# Designing a nanobody against a HigA2-like protein

The target is a HigA2-like helix-turn-helix domain-containing protein from Pseudomonadota.

Target sequence: MIEIEEGSKNVYADLGMADAGDMILKAQLVTKIGELIERRKWSKPQVADALDIPQSELSHILCGHFRSMSKAKMLDYLTKLEET

Starting nanobody, numbered sequentially rather than by an antibody scheme: DVQLVESGGGLVQPGGSLRLSCAASGDIRLISQRGWYRQAPGKQRELVATIGMFDDTNYADSVKGRFTISRDNAKNTVYLQMNSLRPEDTAVYYCNALKLNAEVGYIDYWGQGTLVTVSS

Co-folded model of the target and the binder:
């Protein structure tokens, strides 16, 4: 992990999770989604509508509850927001 | 990289009011949620109130109608207005911030706590 700073390691791998590689990519994706929302100052309904998801699902994703989501779905969300 | 400092705790009579403050400093970007938790002696820390990045709020049932969370973005400060205080509200109150992070998903940051005592 040549680009990882001390204290920046994959916490999911430290916990012994089989899906650790997927989880760190999802963490990267959710962070990019958060950056976009913050930069564009979108409202919760605007983002939920753009993604075609319930507002409660948006809240769960932004509070770190994304393990059960596929990488493909999270990438699709990012793409939809970038196109908006 | 985020520091949180609570203030405003103290001793108050039942039925009284207090306002807690939580000032945030450091790299405060990507904070998706701010909140207040409390811990009474011998009990687990429990959620009191949250305010999200969209200003959406949530409250524990035990404080609904009595407590109000709010935010002043110019001061990077979150408040908890506590009205109609009861002895069972006695606890150390902690503020919290949840920041999105590309390496771990999110990081919780905590303040040092401020003691609220409701007693006659």
């Amino acid at each position: 992990m040549i680009e990882i700073e001390e204290g920046s390691k994959n916490v999911y791998a430290d916990l012994g999770m089989a899906d650790a590689g997927d989880m760190i990519l999802k963490a990267q994706l959710v962070t990019k989604i958060g950056e976009l929302i913050e930069r564009r100052k979108w409202s919760k309904p605007q983002v939920a509508d753009a993604l075609d998801i319930p507002q409660s699902e948006l809240s769960h994703i932004l509070c770190g509850h994304f393990r059960s989501m596929s990488k493909a779905k999270m990438l699709d969300y990012l793409t939809k927001l970038e196109e908006t | 990289d985020v520091q949180l400092v609570e203030s405003g705790g103290g001793l108050v009579q039942p039925g009284g009011s207090l306002r807690l403050s939580c000032a945030a400093s450091g790299d405060i970007r990507l904070i998706s949620q701010r909140g207040w938790y409390r811990q009474a002696p011998g009990k687990q820390r429990e959620l009191v109130a949250t305010i999200g990045m969209f200003d959406d709020t949530n409250y524990a049932d035990s404080v609904k109608g009595r407590f109000t969370i709010s935010r002043d973005n110019a001061k990077n400060t979150v408040y908890l207005q506590m009205n109609s205080l009861r002895p069972e509200d006695t606890a150390v109150y902690y503020c919290n911030a949840l920041k999105l992070n590309a390496e771990v998903g999110y990081i919780d940051y905590w303040g040092q706590g401020t003691l609220v005592t409701v007693s006659s």

All the structures and binding effects described here are predicted by computation, and none has been measured.

## CDR3 and CDR1 along the target surface

The binder's A102, in CDR3, rests against target Q28 and T31 and makes a backbone hydrogen bond to T31. What does A102E do?

Predicted affinity is essentially unchanged, and the starting design remains the baseline. Glutamate keeps the same contacts, suggesting that there is room for a longer side chain but little to gain from it here.

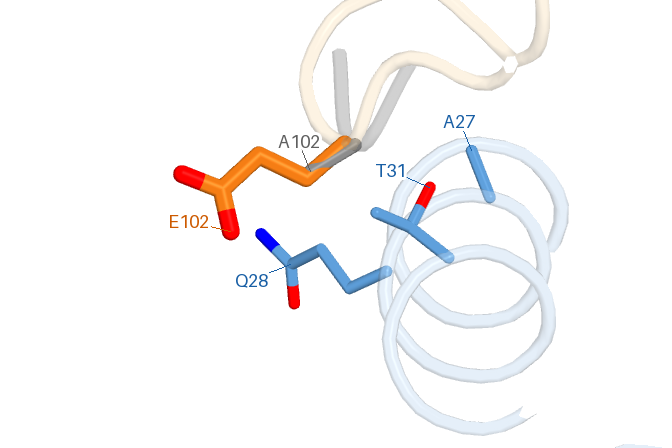
A102E beside target Q28 and T31, with the old side chain gray, the new one orange and target residues blue. The close-ups each come from a single predicted structure, whose polar contacts are dashed; the text counts only contacts that most of the models share.

In CDR1, L30 lies against target G34 and E35, with a backbone hydrogen bond to E38. How does L30F fare?

The candidate is predicted to bind far more weakly. It has no reliable modelled position on the target, perhaps because a rigid ring is too bulky to lie so close to the helix.

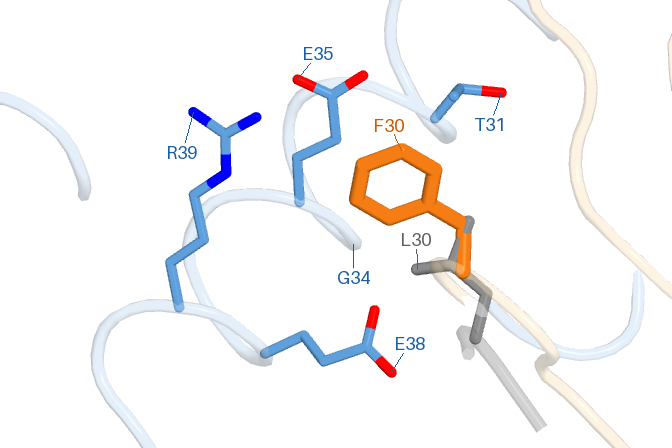
L30F near target G34, E35 and E38.

The binder's Y106, in CDR3, sits against target G64. What follows from Y106K?

Predicted affinity rises, and this candidate becomes the baseline. Lysine only grazes target C63 and G64, so the contacts do not explain the gain.

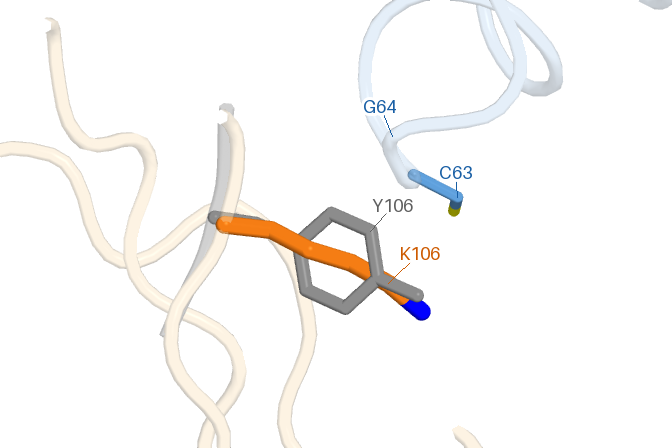
Y106K beside target C63 and G64.

Binder A102 still meets target Q28 and T31 and hydrogen-bonds to the latter. What about A102T?

This candidate is predicted to bind more weakly. Threonine touches both residues, but the backbone hydrogen bond is gone. Unlike alanine and glutamate, it branches right next to the backbone, which may disturb the geometry of that bond.

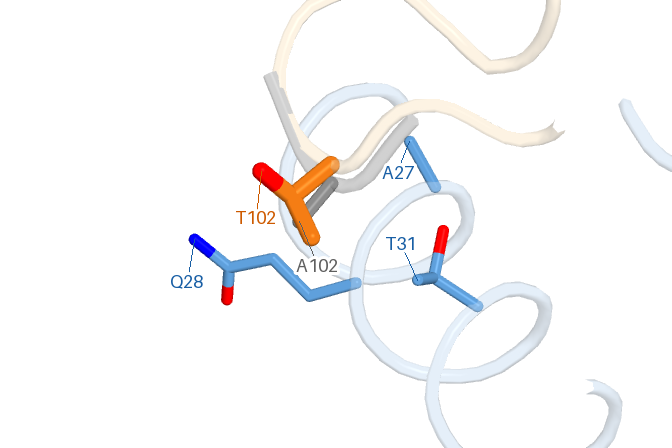
A102T beside target A27, Q28 and T31.

## CDR2 and the patch around target I37

The binder's F54, in CDR2, nestles among target I37, S43, K44, L58 and L62. Its I28, in CDR1, brushes target E38, while its V104, in CDR3, touches target V11 and makes a backbone hydrogen bond to Y12. What happens with I28T, F54I and V104I together?

Predicted affinity falls sharply, and no dependable complex emerges. Losing the well-surrounded ring is a plausible cause, but this candidate cannot separate the three mutations.

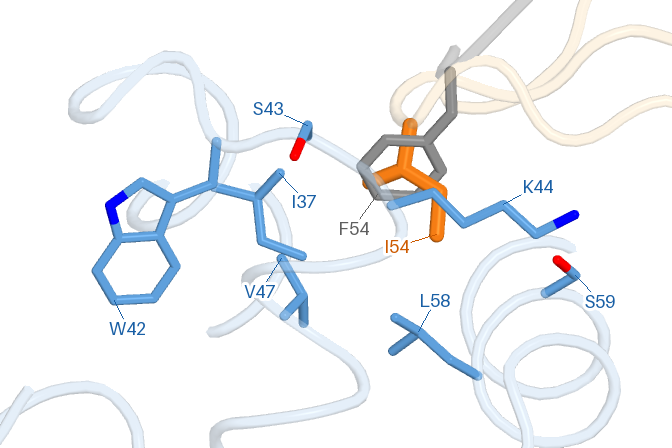
F54I among target I37, S43, K44 and L58.

What if F54Q alone replaces that ring, which reaches from target I37 to L62?

Binding is predicted to be far weaker, and the nanobody cannot be placed with confidence. A flexible, polar glutamine is probably a poor substitute for phenylalanine against this largely hydrophobic patch.

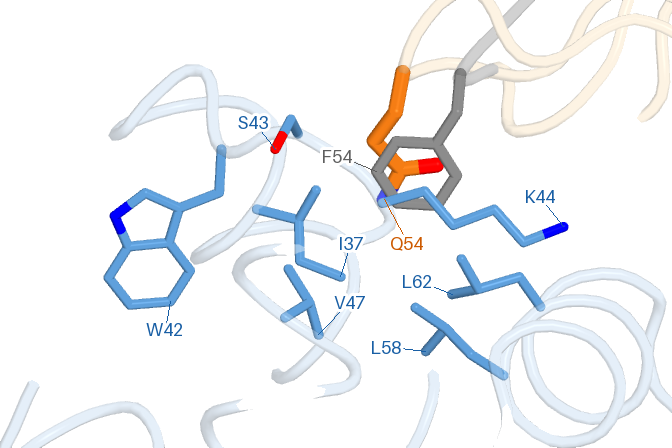
F54Q among target I37, K44, L58 and L62.

## Around target L62 and C63

In the binder's CDR3, L98 leans on target C63. Does L98I make a difference?

Predicted affinity stays about level, and the baseline keeps leucine. Isoleucine only skims C63, and binder G105 loses a backbone hydrogen bond to target Y12, apparently at little cost.

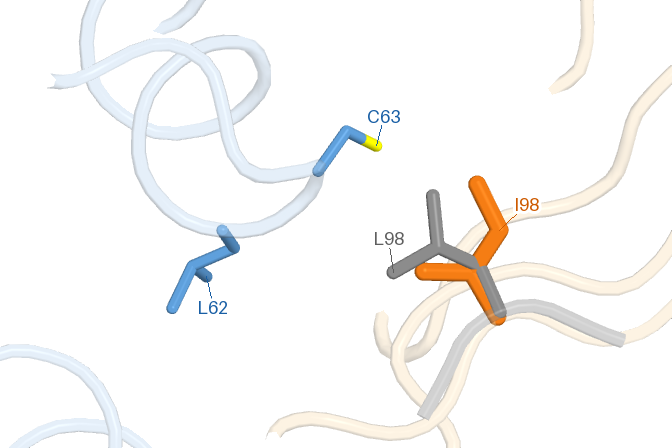
L98I beside target L62 and C63.

The binder's S32, in CDR1, touches target L62 and hydrogen-bonds to its backbone. What is the effect of S32T?

The candidate is predicted to bind more tightly and becomes the baseline. Threonine preserves both interactions, and binder L100 gains contact with target V30. The hydroxyl probably maintains the bond while the added methyl helps settle the neighbouring loops.

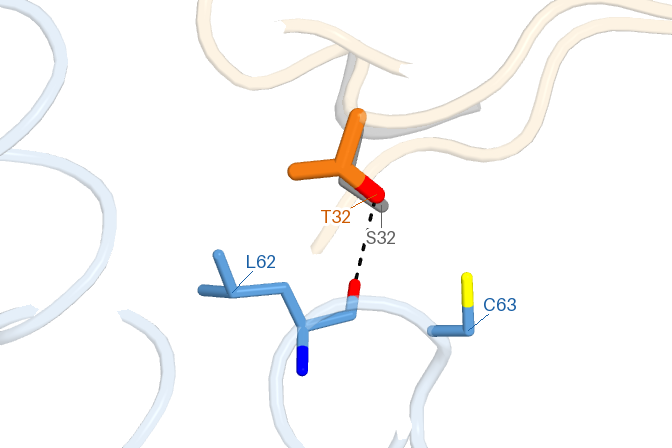
S32T beside target L62 and C63.

## The target helix from Q28 to E38

Within CDR3, L100 contacts target V30 and L62, A102 meets target Q28 and T31, and G105 makes a backbone hydrogen bond to target Y12. How does the combination L100N, A102S and G105F perform?

Predicted affinity drops steeply, with no trustworthy binding arrangement. A polar residue at a hydrophobic contact could be responsible, as could a ring in place of glycine, but no mutation is isolated.

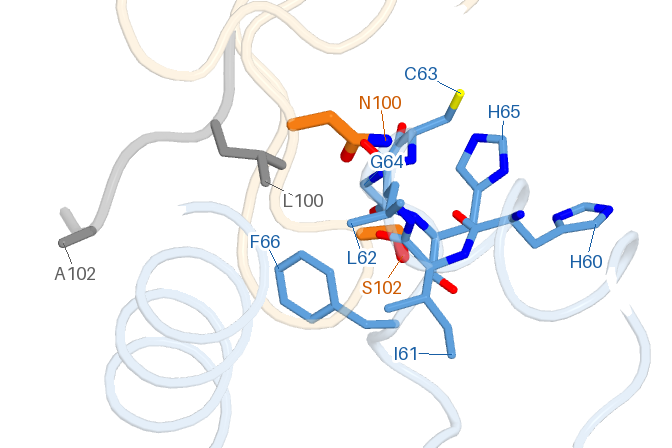
A102S and L100N, laid onto the baseline's pose, with target L62, C63, G64 and F66.

Binder I28 brushes target E38, binder L30 lies on target G34 and E35, and binder A102 meets target Q28 and T31. What comes of I28T, L30V and A102E?

Tighter binding is predicted, and all three mutations enter the baseline. Each position keeps its contacts, while target T31 gains packing from binder L100 and a backbone hydrogen bond from binder N101. The loops may sit more snugly on the helix. A102E was neutral in the starting design, but its share of the effect here is unknown.

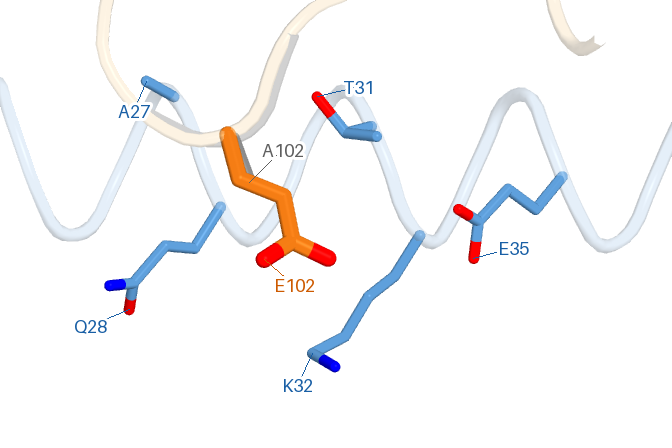
A102E near target Q28, T31, K32 and E35.

## The surroundings of target K44, C63 and I37

The binder's D56, in CDR2, forms a salt bridge with target K44. What does D56N do?

The candidate is predicted to bind much more weakly, and its placement becomes uncertain. Asparagine is about the size of aspartate but neutral, which points to the charge as the important feature.

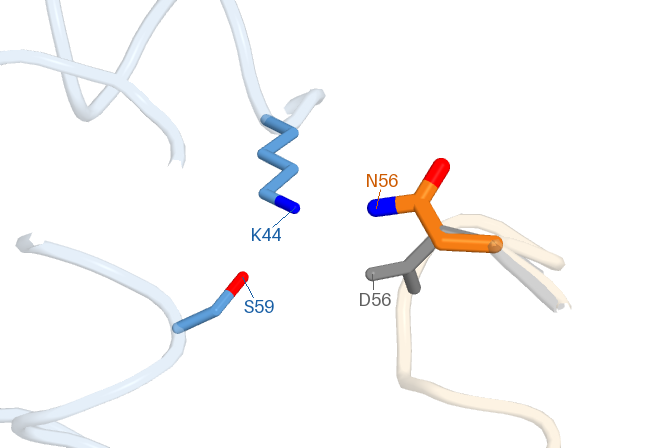
D56N, laid onto the baseline's pose, with target K44 and S59.

Binder L98 still rests on target C63. How does L98Y compare?

Predicted affinity falls a long way. Tyrosine finds no consistent target contact, binder M53 loses target I37, and binder F54 loses target V47. Since isoleucine was tolerated, the larger ring may be shifting the nanobody enough to loosen CDR2.

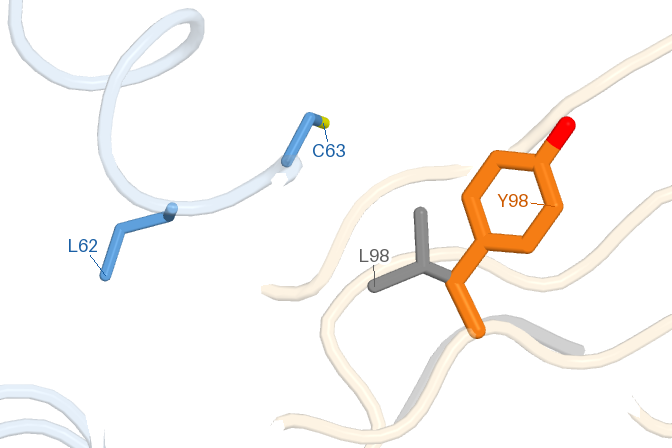
L98Y beside target L62 and C63.

In CDR2, M53 lies against target I37 and E38. What happens with M53Y?

Weaker binding is predicted. Tyrosine retains those contacts, but the salt bridge from binder D56 to target K44 disappears, as does the packing of binder F54 against target V47 and binder L100 against target L62. The stiff ring seems to fit at its neighbours' expense.

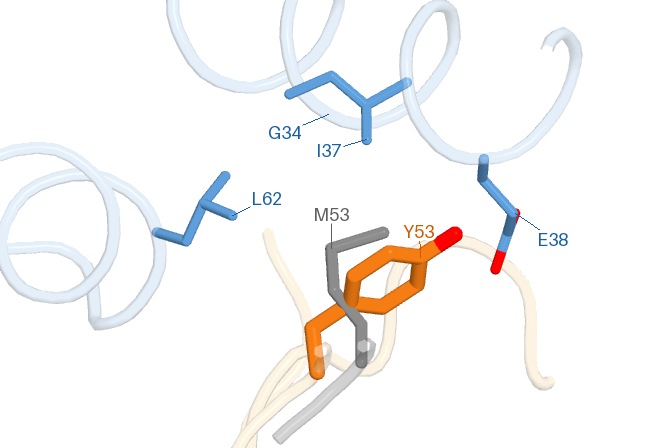
M53Y near target G34, I37, E38 and L62.

## CDR1 between target E35 and C63

Binder V30 meets target G34 and E35, binder Q33 in CDR1 touches target C63, and binder E102 meets target Q28 and T31. What is the result of V30L, Q33T and E102A?

Predicted affinity falls. The restored leucine and alanine keep the contacts at their positions, but T33 hardly reaches C63, and binder L100 loses target V30 and T31. The two reversions, the shorter side chain at 33, or both could account for this.

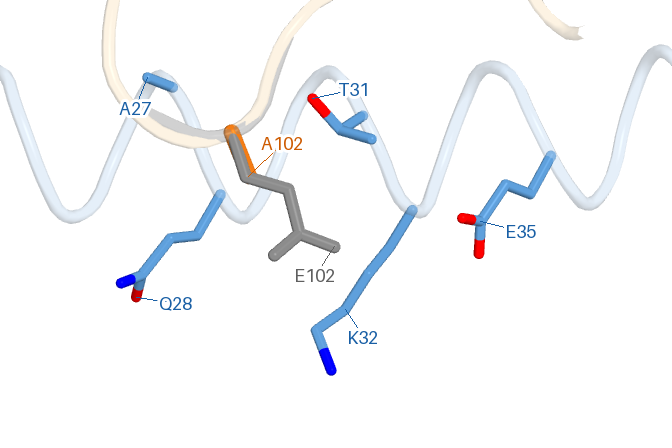
E102A near target Q28, T31, K32 and E35.

The binder's T32 touches target L62 and hydrogen-bonds to its backbone. How does T32I fare?

This candidate is predicted to bind far more weakly. Isoleucine only grazes target L62 and C63. Binder Q33 and L98 lose target C63, and binder F54 loses target V47, although binder K106 gains a hydrogen bond to the C63 backbone. The hydroxyl shared by serine and threonine probably anchors this region in a way that a larger, nonpolar side chain cannot.

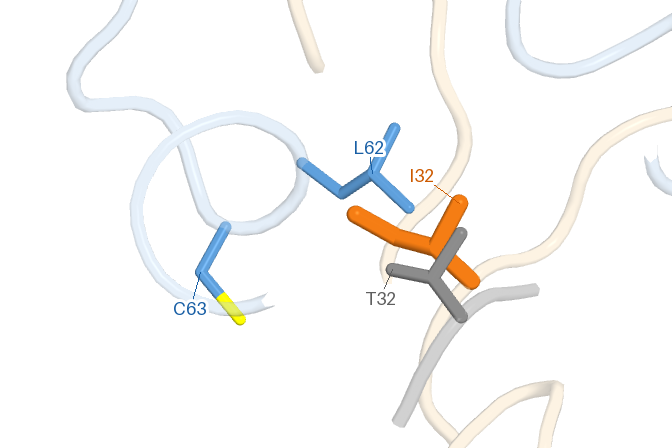
T32I beside target L62 and C63.

Binder V30 lies on target G34 and E35, its CDR1 neighbour I31 brushes target E38, and binder G105 lightly touches target Y12, A27, V30, T31 and F66. What do V30L, I31T and G105N do together?

There is a large fall in predicted affinity. The leucine adds contact with target T31, the threonine still brushes E38, and the asparagine settles against F66. However, binder L100 and N101 lose their interactions with target T31, and binder F54 loses target V47. Added bulk may displace the loops, though the individual effects are unresolved.

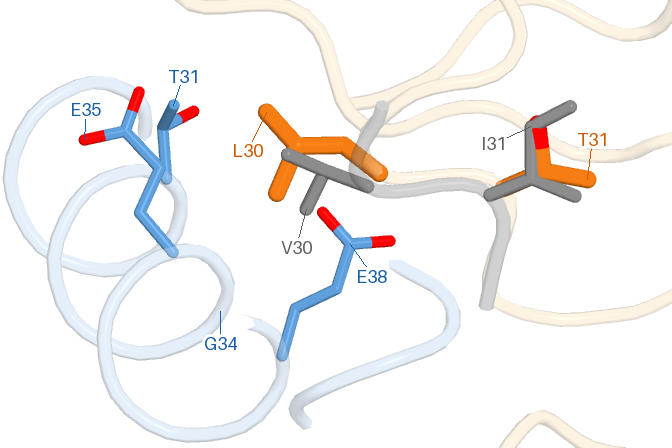
V30L and I31T near target T31, G34, E35 and E38.

The binder's R29, in CDR1, makes only glancing contact with target E38. What about R29Y?

Much weaker binding is predicted. Tyrosine lies against target E35 and E38 and hydrogen-bonds to the E35 backbone, so the contacts do not explain the loss. One possibility is that arginine's positive charge suits these acidic residues even without close contact.

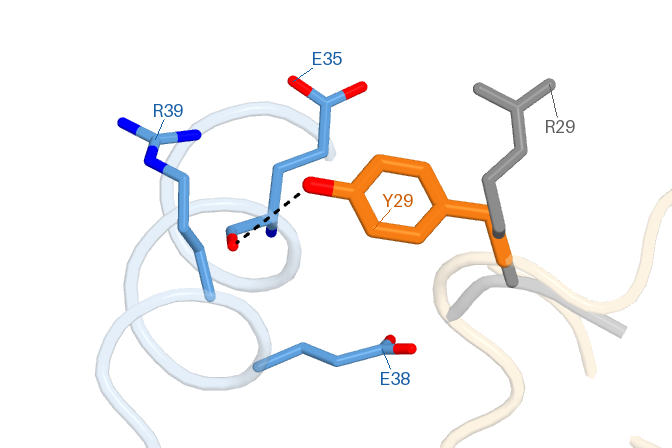
R29Y beside target E35, E38 and R39.

## The loops that converge on target L62

In CDR3, L100 contacts target V30, T31 and L62, E103 skims target V11, Y12 and I24, and K106 now rests on target G64. What follows from L100G, E103D and K106R?

Predicted affinity plunges, leaving no reliable model of the complex. Glycine removes a hydrophobic side chain and may loosen the loop, but the two charge-preserving mutations could also contribute.

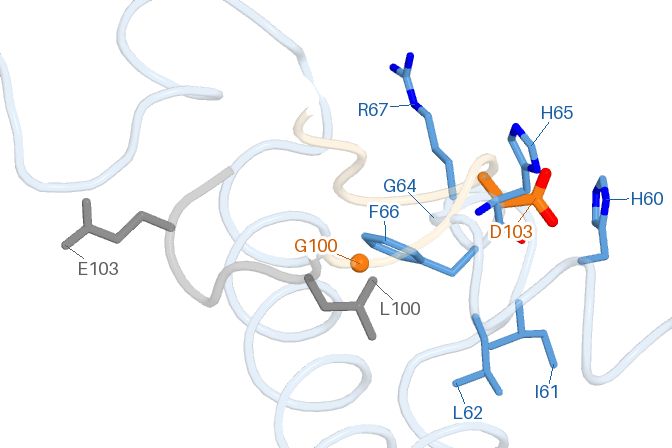
E103D and L100G, laid onto the baseline's pose, with target L62, G64 and F66.

Binder V30 meets target G34 and E35, binder T32 hydrogen-bonds to target L62, and binder F54 occupies the patch around target I37, V47 and L58. How do V30N, T32D and F54Y perform together?

The candidate is predicted to bind far more weakly and cannot be positioned reliably. Each mutation adds polarity at a close contact, and aspartate normally cannot donate a side-chain hydrogen bond as threonine does. Any of them could be responsible.

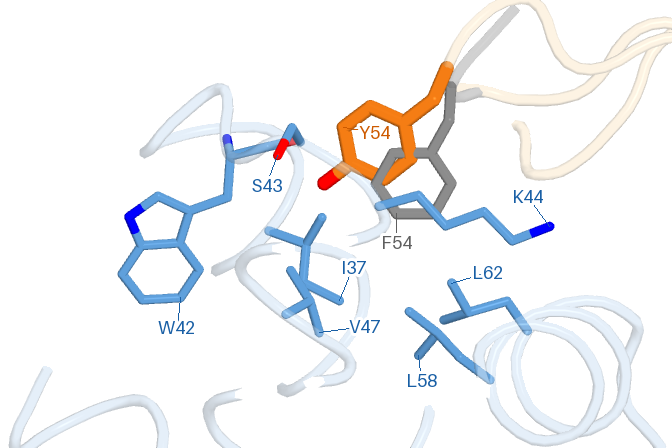
F54Y, laid onto the baseline's pose, among target I37, V47, L58 and L62.

## The interface as a whole

The best design carries I28T, L30V, S32T, A102E and Y106K, and it is predicted to bind far more tightly than the starting nanobody.

Final sequence: DVQLVESGGGLVQPGGSLRLSCAASGDTRVITQRGWYRQAPGKQRELVATIGMFDDTNYADSVKGRFTISRDNAKNTVYLQMNSLRPEDTAVYYCNALKLNEEVGKIDYWGQGTLVTVSS

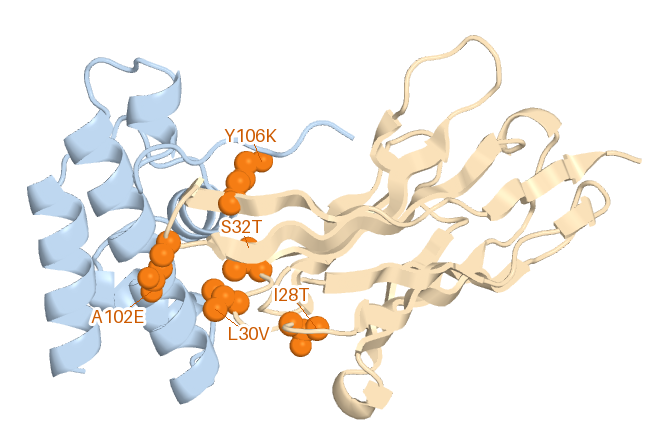
The final complex, with the target pale blue, the binder pale orange and side chains that differ from the start as orange spheres.

In the binder's CDR2, the predictions favor phenylalanine at 54 for the hydrophobic patch, a negative charge at 56 opposite target K44, and flexible methionine at 53. In CDR1, they favor a small hydroxyl-bearing residue at 32, preferably threonine, to bond to the backbone of target L62. They also favor keeping arginine at 29 and an aliphatic residue at 30, though the evidence for valine over leucine comes only from combined mutations.

In CDR3, the favored design has L100 spanning target V30, T31 and L62, with backbone hydrogen bonds from binder 101 and 102 to target T31 and from binder 104 to target Y12. Position 98 accepts leucine or isoleucine, 102 accepts alanine or glutamate, and 106 does better with lysine than with tyrosine.

The predictions argue against aromatic rings at binder positions 29, 30, 53 and 98, against threonine at 102, and against removing the hydroxyl at 32, the ring at 54 or the charge at 56.